# Substitutions in a nanobody against a META domain-containing protein

The target was a META domain-containing protein from Chitinophagaceae.

Target sequence: MRLLRTMLLATLACGVLCTYSVDAFAQKKKKKKERTHAELENTHWSLFEMNGEPVVTPADSKEVYIKLVDKKSKLEGYTGCNLITGNYDLGKETIEFSAATTERFCTDMSTEKYVMTALNDANRYVLNGFHLMLYKDTYLLAVFEAKYYEE

Starting nanobody, numbered sequentially like the target: QVQLQESGGGLVQAGGSLRLSCAASGGYLIGYQMAWFRQAPGKAREFAAGIDFGGISTDYEDSVKGRFTISRDNAKNTMYLQMNSLKPEDTAVYYCAARNARNIDISTSESEYDYWGKGTQVTVSS

Folding the sequences together gives this model.
Amino acid sequence: MRLLRTMLLATLACGVLCTYSVDAFAQKKKKKKERTHAELENTHWSLFEMNGEPVVTPADSKEVYIKLVDKKSKLEGYTGCNLITGNYDLGKETIEFSAATTERFCTDMSTEKYVMTALNDANRYVLNGFHLMLYKDTYLLAVFEAKYYEE
Amino acid sequence: QVQLQESGGGLVQAGGSLRLSCAASGGYLIGYQMAWFRQAPGKAREFAAGIDFGGISTDYEDSVKGRFTISRDNAKNTMYLQMNSLKPEDTAVYYCAARNARNIDISTSESEYDYWGKGTQVTVSS
């Protein structure tokens, strides 16, 4: 199946005929891979940067992420050391987390501290395409990127 | 290190429009406050427009307000300046700049910006 290229060219003339020009190229219909933006809920939100620096996931390590599961408003995730559990409360452009971790010790706890501080302090969010930004008022706390894994 | 590259400059008649782009490489623009500065012939480089990380807050120099629109597409790692109703006094080299600050308060001071493009010439003829 093709995506029809849609070019909206509306010509209204006095009289009987209207003309349209369609500016869309149909491609084979693509199933899950034609997203133009991410939904806040039920998305795997991988930690993207901290204070302007990209987050680098070590080889053979699990990504730092959060996920807002809309069933029962559950928060899930991973800090780079511990699992995240909890809940979230969502308004129009506001959010509040109630988050806890498991108690494993790791030699580098700095990412966990950063992520848990961001979750604790957050009161607003912004979605921009495939990025989630958490704020406290006007202060940017953390940036996440949507990841979509094949089955 | 993030590296910035402007494009979209050129010659345009007064009253016309141009769209400038600022593409980043070697890093990501998301999480940076971004701005356009311009330098007219024989003048100091001055703030024109700025935008925060998520595009919520914008600021404009008075002479361009209502005519220029700053925007960003963080997924494409690019910032834009749409310039409409151009005037001869808009003739300048336009620079994109990035600032690693976490507050949405937009700085108009060029000394606060850490990364700069090489500039693109905009010339508006009468």

All structures and binding effects described here were predicted by computation, and none was measured.

## 1. Ile56Met + Arg102Ile

In the starting binder, the first incumbent, Ile56 of CDR2 rested against target Val126 and Tyr135. Arg102 of CDR3 formed a salt bridge with target Glu49, hydrogen-bonded to Tyr114, lay against Asn51, Tyr139 and Leu140, and paired its backbone with that of Leu140. The mutant scored below the incumbent and was dropped. No reliable binding geometry emerged. Losing the arginine's polar contacts was a plausible cause, although the methionine may have contributed.

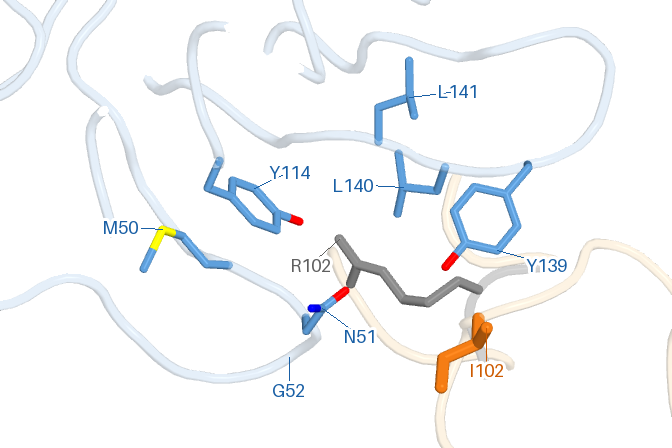
Arg102Ile, with the mutant laid onto the earlier design's pose, shows the old side chain in gray, the new in orange, and target residues including Asn51, Tyr114, Tyr139 and Leu140 in blue. In every panel, a dashed line is a polar contact in that particular model; only those that persist from model to model count as bonds in the text.

## 2. Tyr28Pro + Phe53Arg

Binder Tyr28 in CDR1 touched target Phe48 and Pro54, while Phe53 in CDR2 touched target Tyr135 and Leu140. The pair of substitutions was predicted to be advantageous and was carried forward. Pro28 kept the Phe48 contact, and Arg53 reached past Leu140 to form a salt bridge with target Glu49. Elsewhere, binder Ile56 gained target Arg124, Ile30 lost target Val143, and Arg102 exchanged some packing for a hydrogen bond to the target's Leu141 backbone. The new charge pair may have helped, but neither substitution was tested alone.

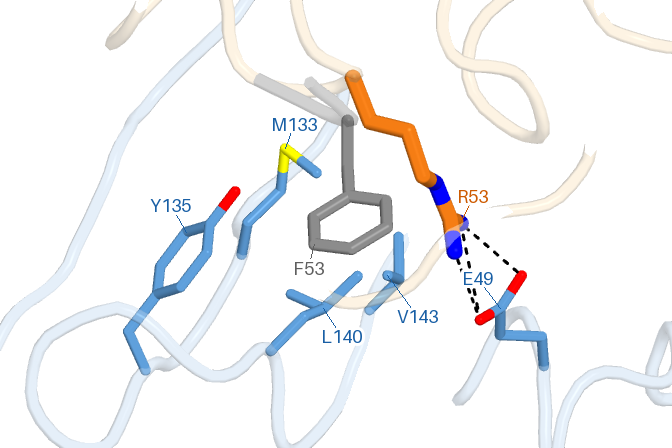
Phe53Arg is shown with target Glu49, Tyr135 and Leu140.

## 3. Ile56Leu

Binder Ile56 now lay against target Arg124, Val126 and Tyr135. Leucine was predicted to be tolerated, scoring about level with the incumbent, which was retained. It touched the same residues, suggesting that this patch accepted either branching pattern in an aliphatic side chain.

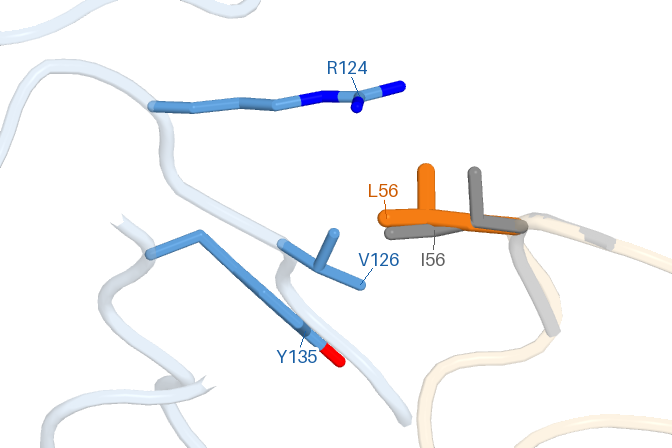
Ile56Leu is shown with target Arg124, Val126 and Tyr135.

## 4. Gly54Lys

Gly54 in CDR2 hydrogen-bonded through its backbone to target Asn128. The lysine mutant was expected to be a much weaker binder and was discarded. It could not be placed reliably on the target. Glycine probably allowed a close approach that left no room for a long side chain.

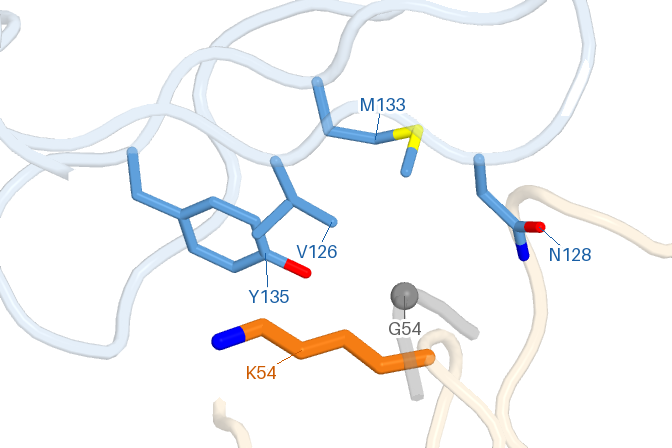
Gly54Lys appears beside target Val126, Asn128, Met133 and Tyr135.

## 5. Ile30Phe

Ile30 in CDR1 sat against target Phe48, His131 and Met133. Phenylalanine scored below the incumbent and was not kept. The modelled complex was uncertain, but since both residues are hydrophobic, the ring's size or shape was the likely difficulty.

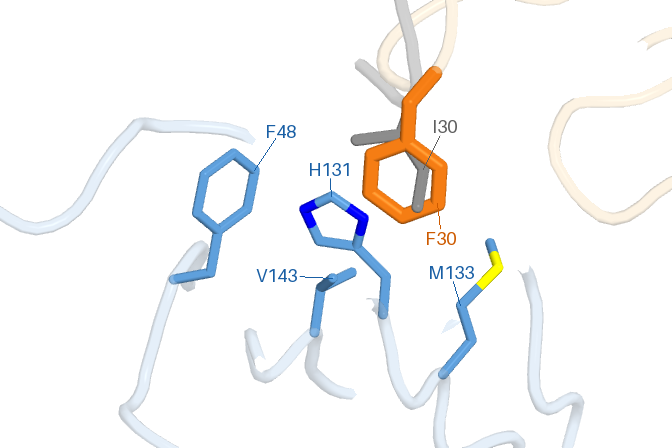
Ile30Phe appears with target Phe48, His131, Met133 and Val143.

## 6. Arg53Phe + Asn103Tyr

Binder Arg53 paired with target Glu49 and touched Leu140, whereas Asn103 in CDR3 only grazed target Thr138. These substitutions were predicted to be severely damaging, and the incumbent stood. No dependable pose was found. Restoring phenylalanine removed the charge needed for the salt bridge, but that cost could not be separated from any due to the bulky tyrosine.

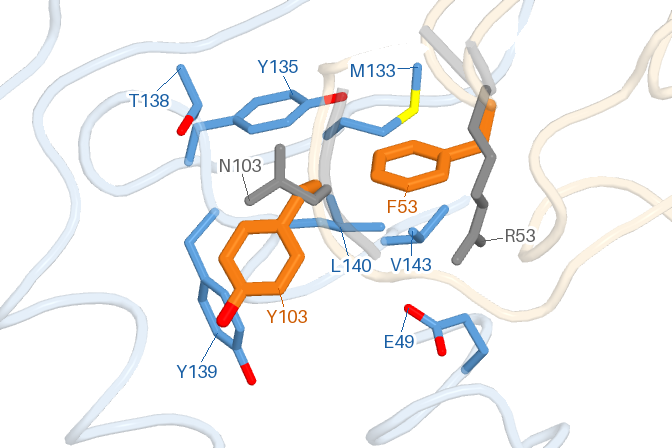
Arg53Phe + Asn103Tyr is shown near target Glu49, Tyr135, Thr138 and Leu140.

## 7. Gly31Arg + Ile56Leu

Gly31 in CDR1 had no consistent contact, and binder Ile56 still covered target Arg124, Val126 and Tyr135. The mutant was expected to be a stronger binder and became the incumbent. Arg31 lay along target Phe48 and Pro54 and formed its own salt bridge with Glu49, while Leu56 preserved the isoleucine's contacts. Because Ile56Leu alone had been neutral, the gain probably came from the arginine, whose hydrocarbon stem and charged tip suited a nonpolar patch beside an acid.

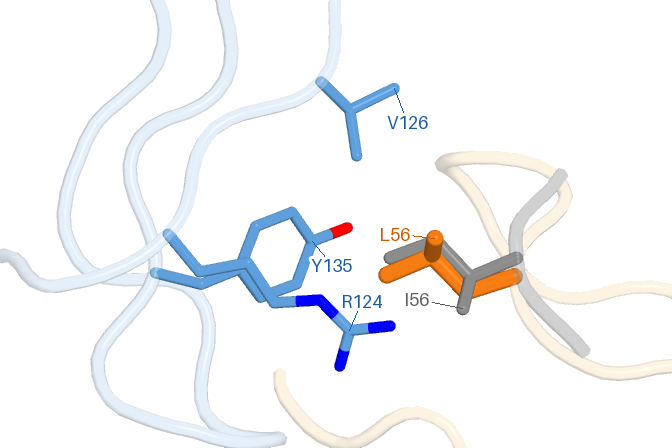
Ile56Leu is drawn against target Arg124, Val126 and Tyr135.

## 8. Asp52Tyr

Asp52 in CDR2 made only glancing contact with target Tyr135. With tyrosine there, the mutant scored far below the incumbent and was set aside. Its position on the target was unresolved. The aspartate's slight contact did not explain so large a loss, although crowding or a changed loop shape might have.

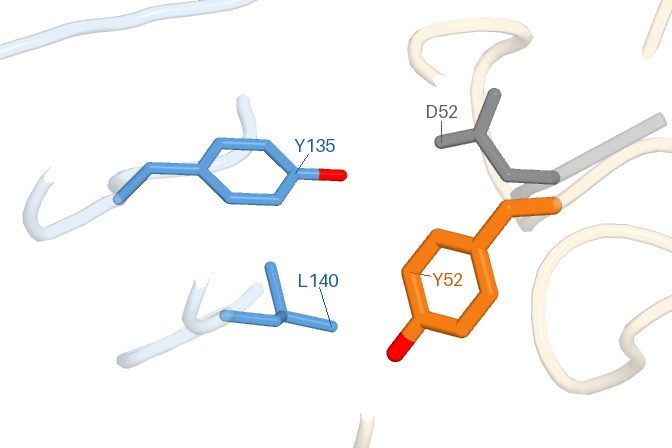
Asp52Tyr appears beside target Tyr135 and Leu140.

## 9. Ile30Gly

This substitution removed the binder side chain that met target Phe48, His131 and Met133. It was predicted to be highly damaging and was not adopted. Gly30 merely brushed Met133, which suggested that the isoleucine's hydrophobic packing was an important part of the interface.

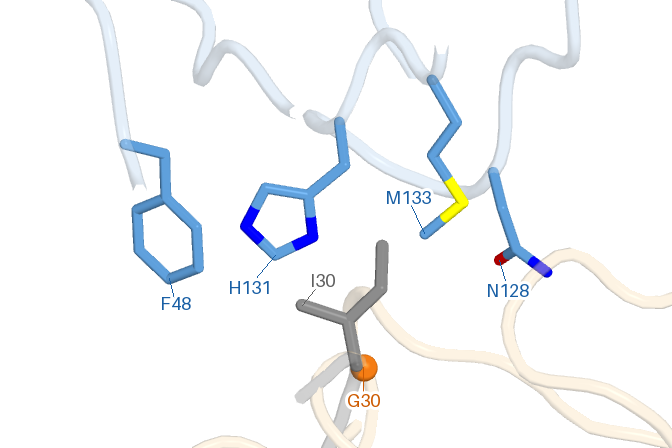
Ile30Gly is shown with target Phe48, Asn128, His131 and Met133.

## 10. Arg53Met + Arg102Ser

Binder Arg53 engaged target Glu49 and Leu140. Binder Arg102 by now touched target Asn51 and Tyr139, with hydrogen bonds to Tyr139 and the Leu140 backbone. A much weaker binder was expected from this mutant, so both arginines stayed.

In a shifted pose, Met53 kept the Leu140 contact without the salt bridge, and Ser102 hydrogen-bonded to target Glu49 and the Gly52 backbone. CDR2 gained hydrogen bonds to target Tyr135, but binder Arg31, Asn74 and Ile104 lost their polar links to target Glu49, Asn128 and Thr138, respectively. The new bonds apparently could not offset such widespread disruption.

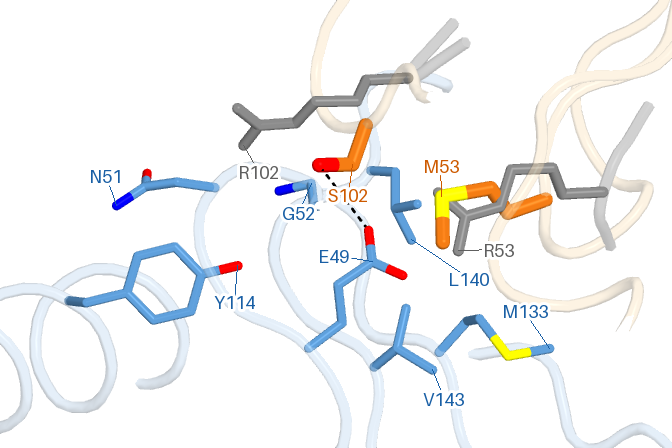
Arg53Met + Arg102Ser is shown among target Glu49, Asn51, Gly52 and Leu140.

## 11. Arg53Asp + Asn103Ile

Binder Arg53 bridged to target Glu49 and leaned on Leu140, while binder Asn103 lightly touched target Thr138. The mutant scored far below the incumbent and was rejected. It yielded no trustworthy pose. An aspartate near Glu49 could have turned attraction into repulsion, though the isoleucine's share of the loss was unknown.

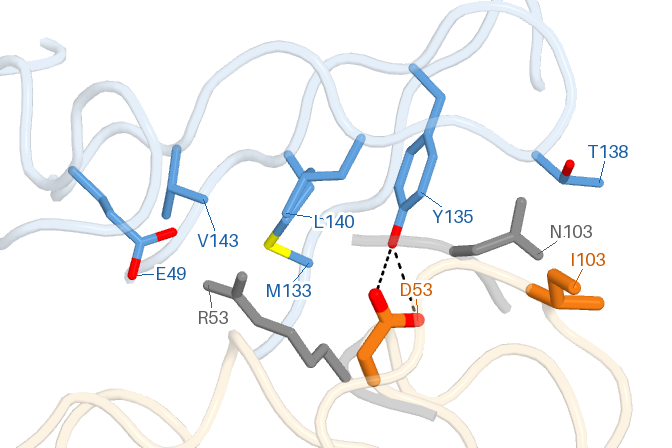
Arg53Asp + Asn103Ile appears with target Glu49, Thr138 and Leu140.

## 12. Arg31Val + Leu56Glu

Binder Arg31 contacted target Phe48, Pro54 and Glu49, and binder Leu56 contacted target Arg124, Val126 and Tyr135. The combination was predicted to be damaging and was not retained. Val31 scarcely reached Phe48 and Glu49. Glu56 formed a salt bridge with Arg124 and kept Val126 but lost Tyr135, while CDR3 gained contacts with target Thr138 and Tyr135. These gains seemed insufficient to replace the lost packing and the bridge to Glu49.

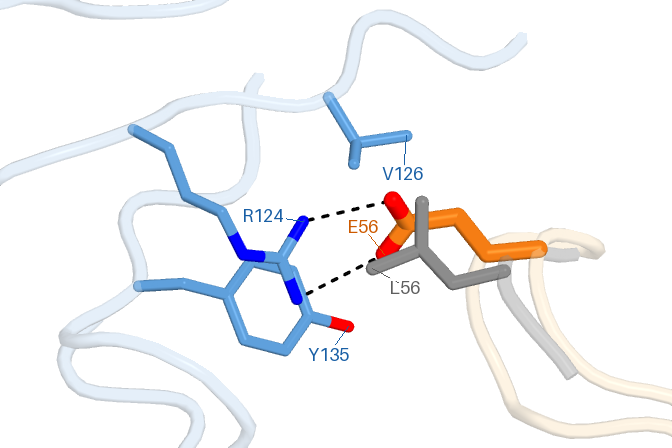
Leu56Glu is shown with target Arg124, Val126 and Tyr135.

## 13. Ile30Asp

Aspartate replaced the binder isoleucine resting on target Phe48, His131 and Met133. The mutant was expected to be a far weaker binder, and Ile30 remained. No clear binding mode emerged. Burying a carboxylate against this largely nonpolar surface would probably have carried a heavy desolvation cost.

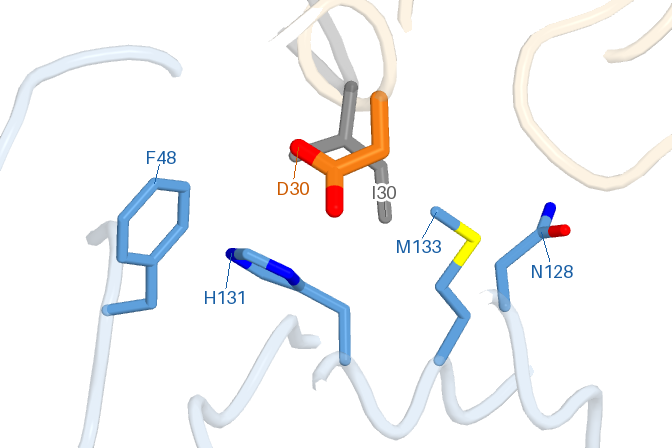
Ile30Asp appears among target Phe48, Asn128, His131 and Met133.

## 14. Arg31Tyr

Binder Arg31 combined packing against target Phe48 and Pro54 with a salt bridge to Glu49. Tyrosine scored far below it and was discarded. The ring retained only the Phe48 contact. This single substitution supported the inference that arginine's charge and flexible reach mattered more here than bulk.

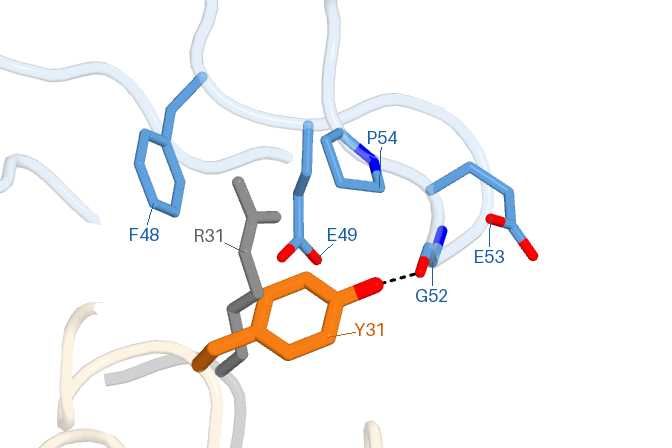
Arg31Tyr is shown with target Phe48, Glu49 and Pro54.

## 15. Ile30Tyr + Asn103Thr

Binder Ile30 occupied the target's Phe48, His131 and Met133 patch, and binder Asn103 skimmed target Thr138. Replacing both was predicted to be very damaging, leaving the incumbent in place. The complex could not be modelled with confidence. A poorly fitting ring would agree with the Ile30Phe result, although the threonine may also have mattered.

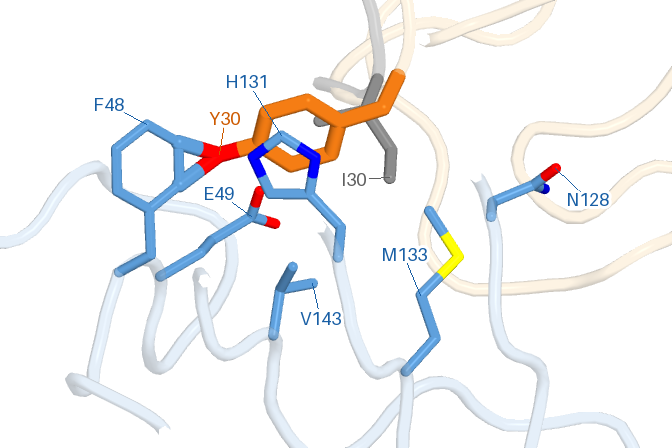
Ile30Tyr is drawn near target Phe48, His131 and Met133.

## 16. Asp52Trp + Gly54Leu

In this incumbent, binder Asp52 brushed target Tyr135, and binder Gly54 lay just within reach of target Val126, Asn128, Met133 and Tyr135. The mutant scored far below the incumbent and was dropped. It had no well-defined pose. As with Asp52Tyr and Gly54Lys, added bulk plausibly obstructed or distorted this stretch of CDR2.

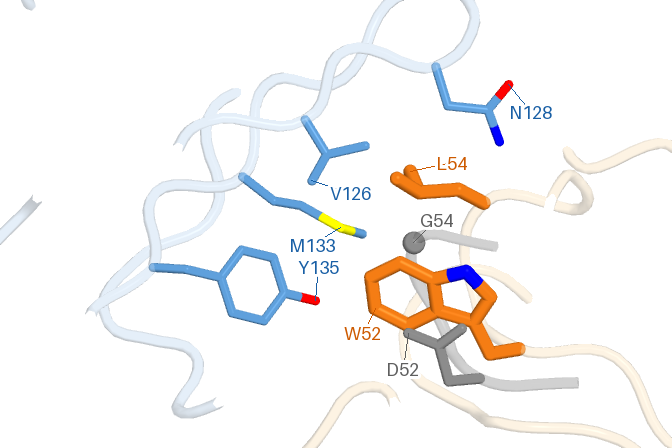
Asp52Trp + Gly54Leu appears with target Val126, Asn128, Met133 and Tyr135.

## 17. Pro28Tyr + Arg53Trp

Binder Pro28 touched target Phe48, and binder Arg53 met target Glu49 and Leu140. The doubly aromatic mutant was expected to be a much weaker binder and was not kept. Its contacts could not be assigned reliably. Every mutant that gave up Arg53 had fared badly, consistent with a useful salt bridge, but each had also carried a second substitution.

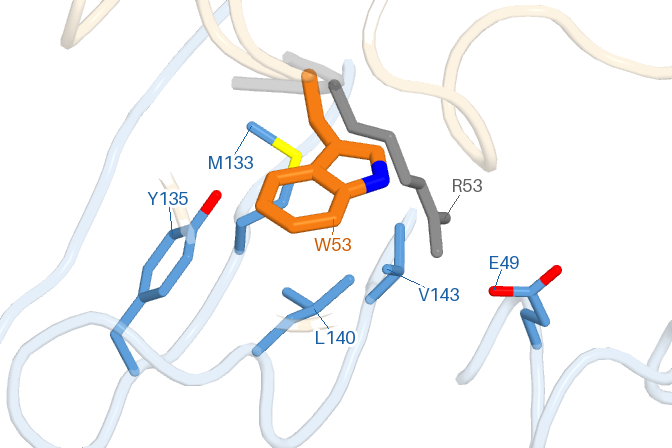
Arg53Trp is shown near target Glu49, Tyr135 and Leu140.

## 18. Asn100Arg

Asn100 in CDR3 had no persistent contact with the target. Arginine was predicted to be advantageous and was adopted. It hydrogen-bonded to the backbone of target Gly52, against which binder Arg102 now also packed. The longer side chain probably spanned a gap that asparagine could not.

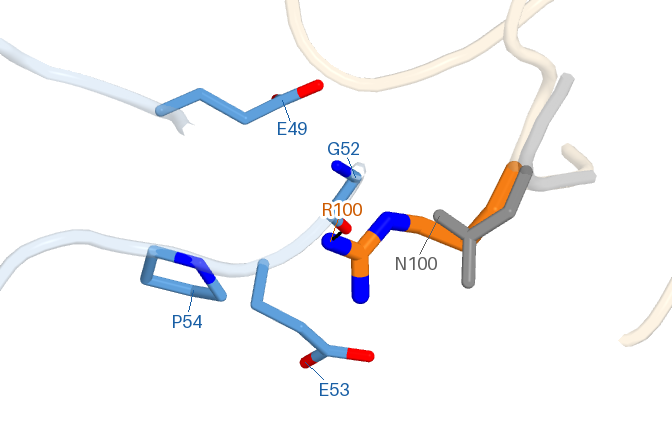
Asn100Arg appears with target Glu49, Gly52, Glu53 and Pro54.

## The resulting design and the target's preferences

The best design carried Tyr28Pro + Gly31Arg + Phe53Arg + Ile56Leu + Asn100Arg. It scored far above the starting nanobody, and its interface was predicted with moderate confidence.

Final sequence: QVQLQESGGGLVQAGGSLRLSCAASGGPLIRYQMAWFRQAPGKAREFAAGIDRGGLSTDYEDSVKGRFTISRDNAKNTMYLQMNSLKPEDTAVYYCAARRARNIDISTSESEYDYWGKGTQVTVSS

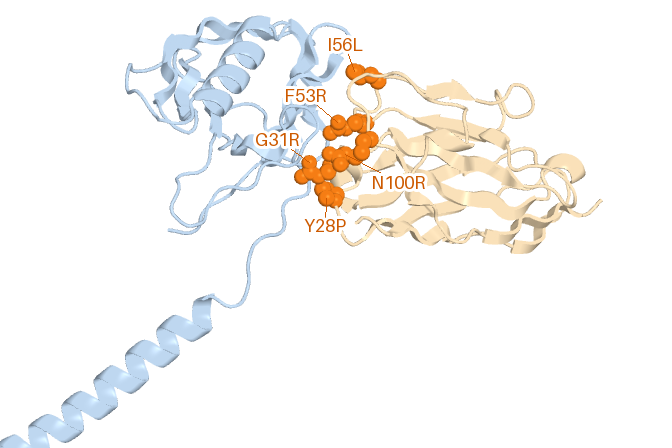
The final complex shows the target in pale blue and the binder in pale orange, with side chains that differ from the start as orange spheres.

The predictions favored arginines around target Glu49 and the adjoining loop. Binder Arg31 and Arg53 each paired with that acid while packing against nonpolar neighbors, with the more direct evidence supporting Arg31. Binder Arg100 reached the backbone of target Gly52, and binder Arg102 and Ile104 made backbone hydrogen bonds with target Leu140 and Thr138, respectively.

On the target's strands, the predictions favored aliphatic side chains: isoleucine at binder position 30 against Phe48, His131 and Met133, and leucine or isoleucine at position 56 against Arg124, Val126 and Tyr135. Binder Pro28 and framework Asn74 and Ala75 touched target Phe48, Asn128 and Phe130, respectively, but their individual value was untested.

The predictions also favored keeping binder Asp52 and Gly54, despite their modest contacts. They argued against large side chains at those two positions, against an aromatic ring, an acid or glycine at position 30, and against removing the positive charges that faced target Glu49.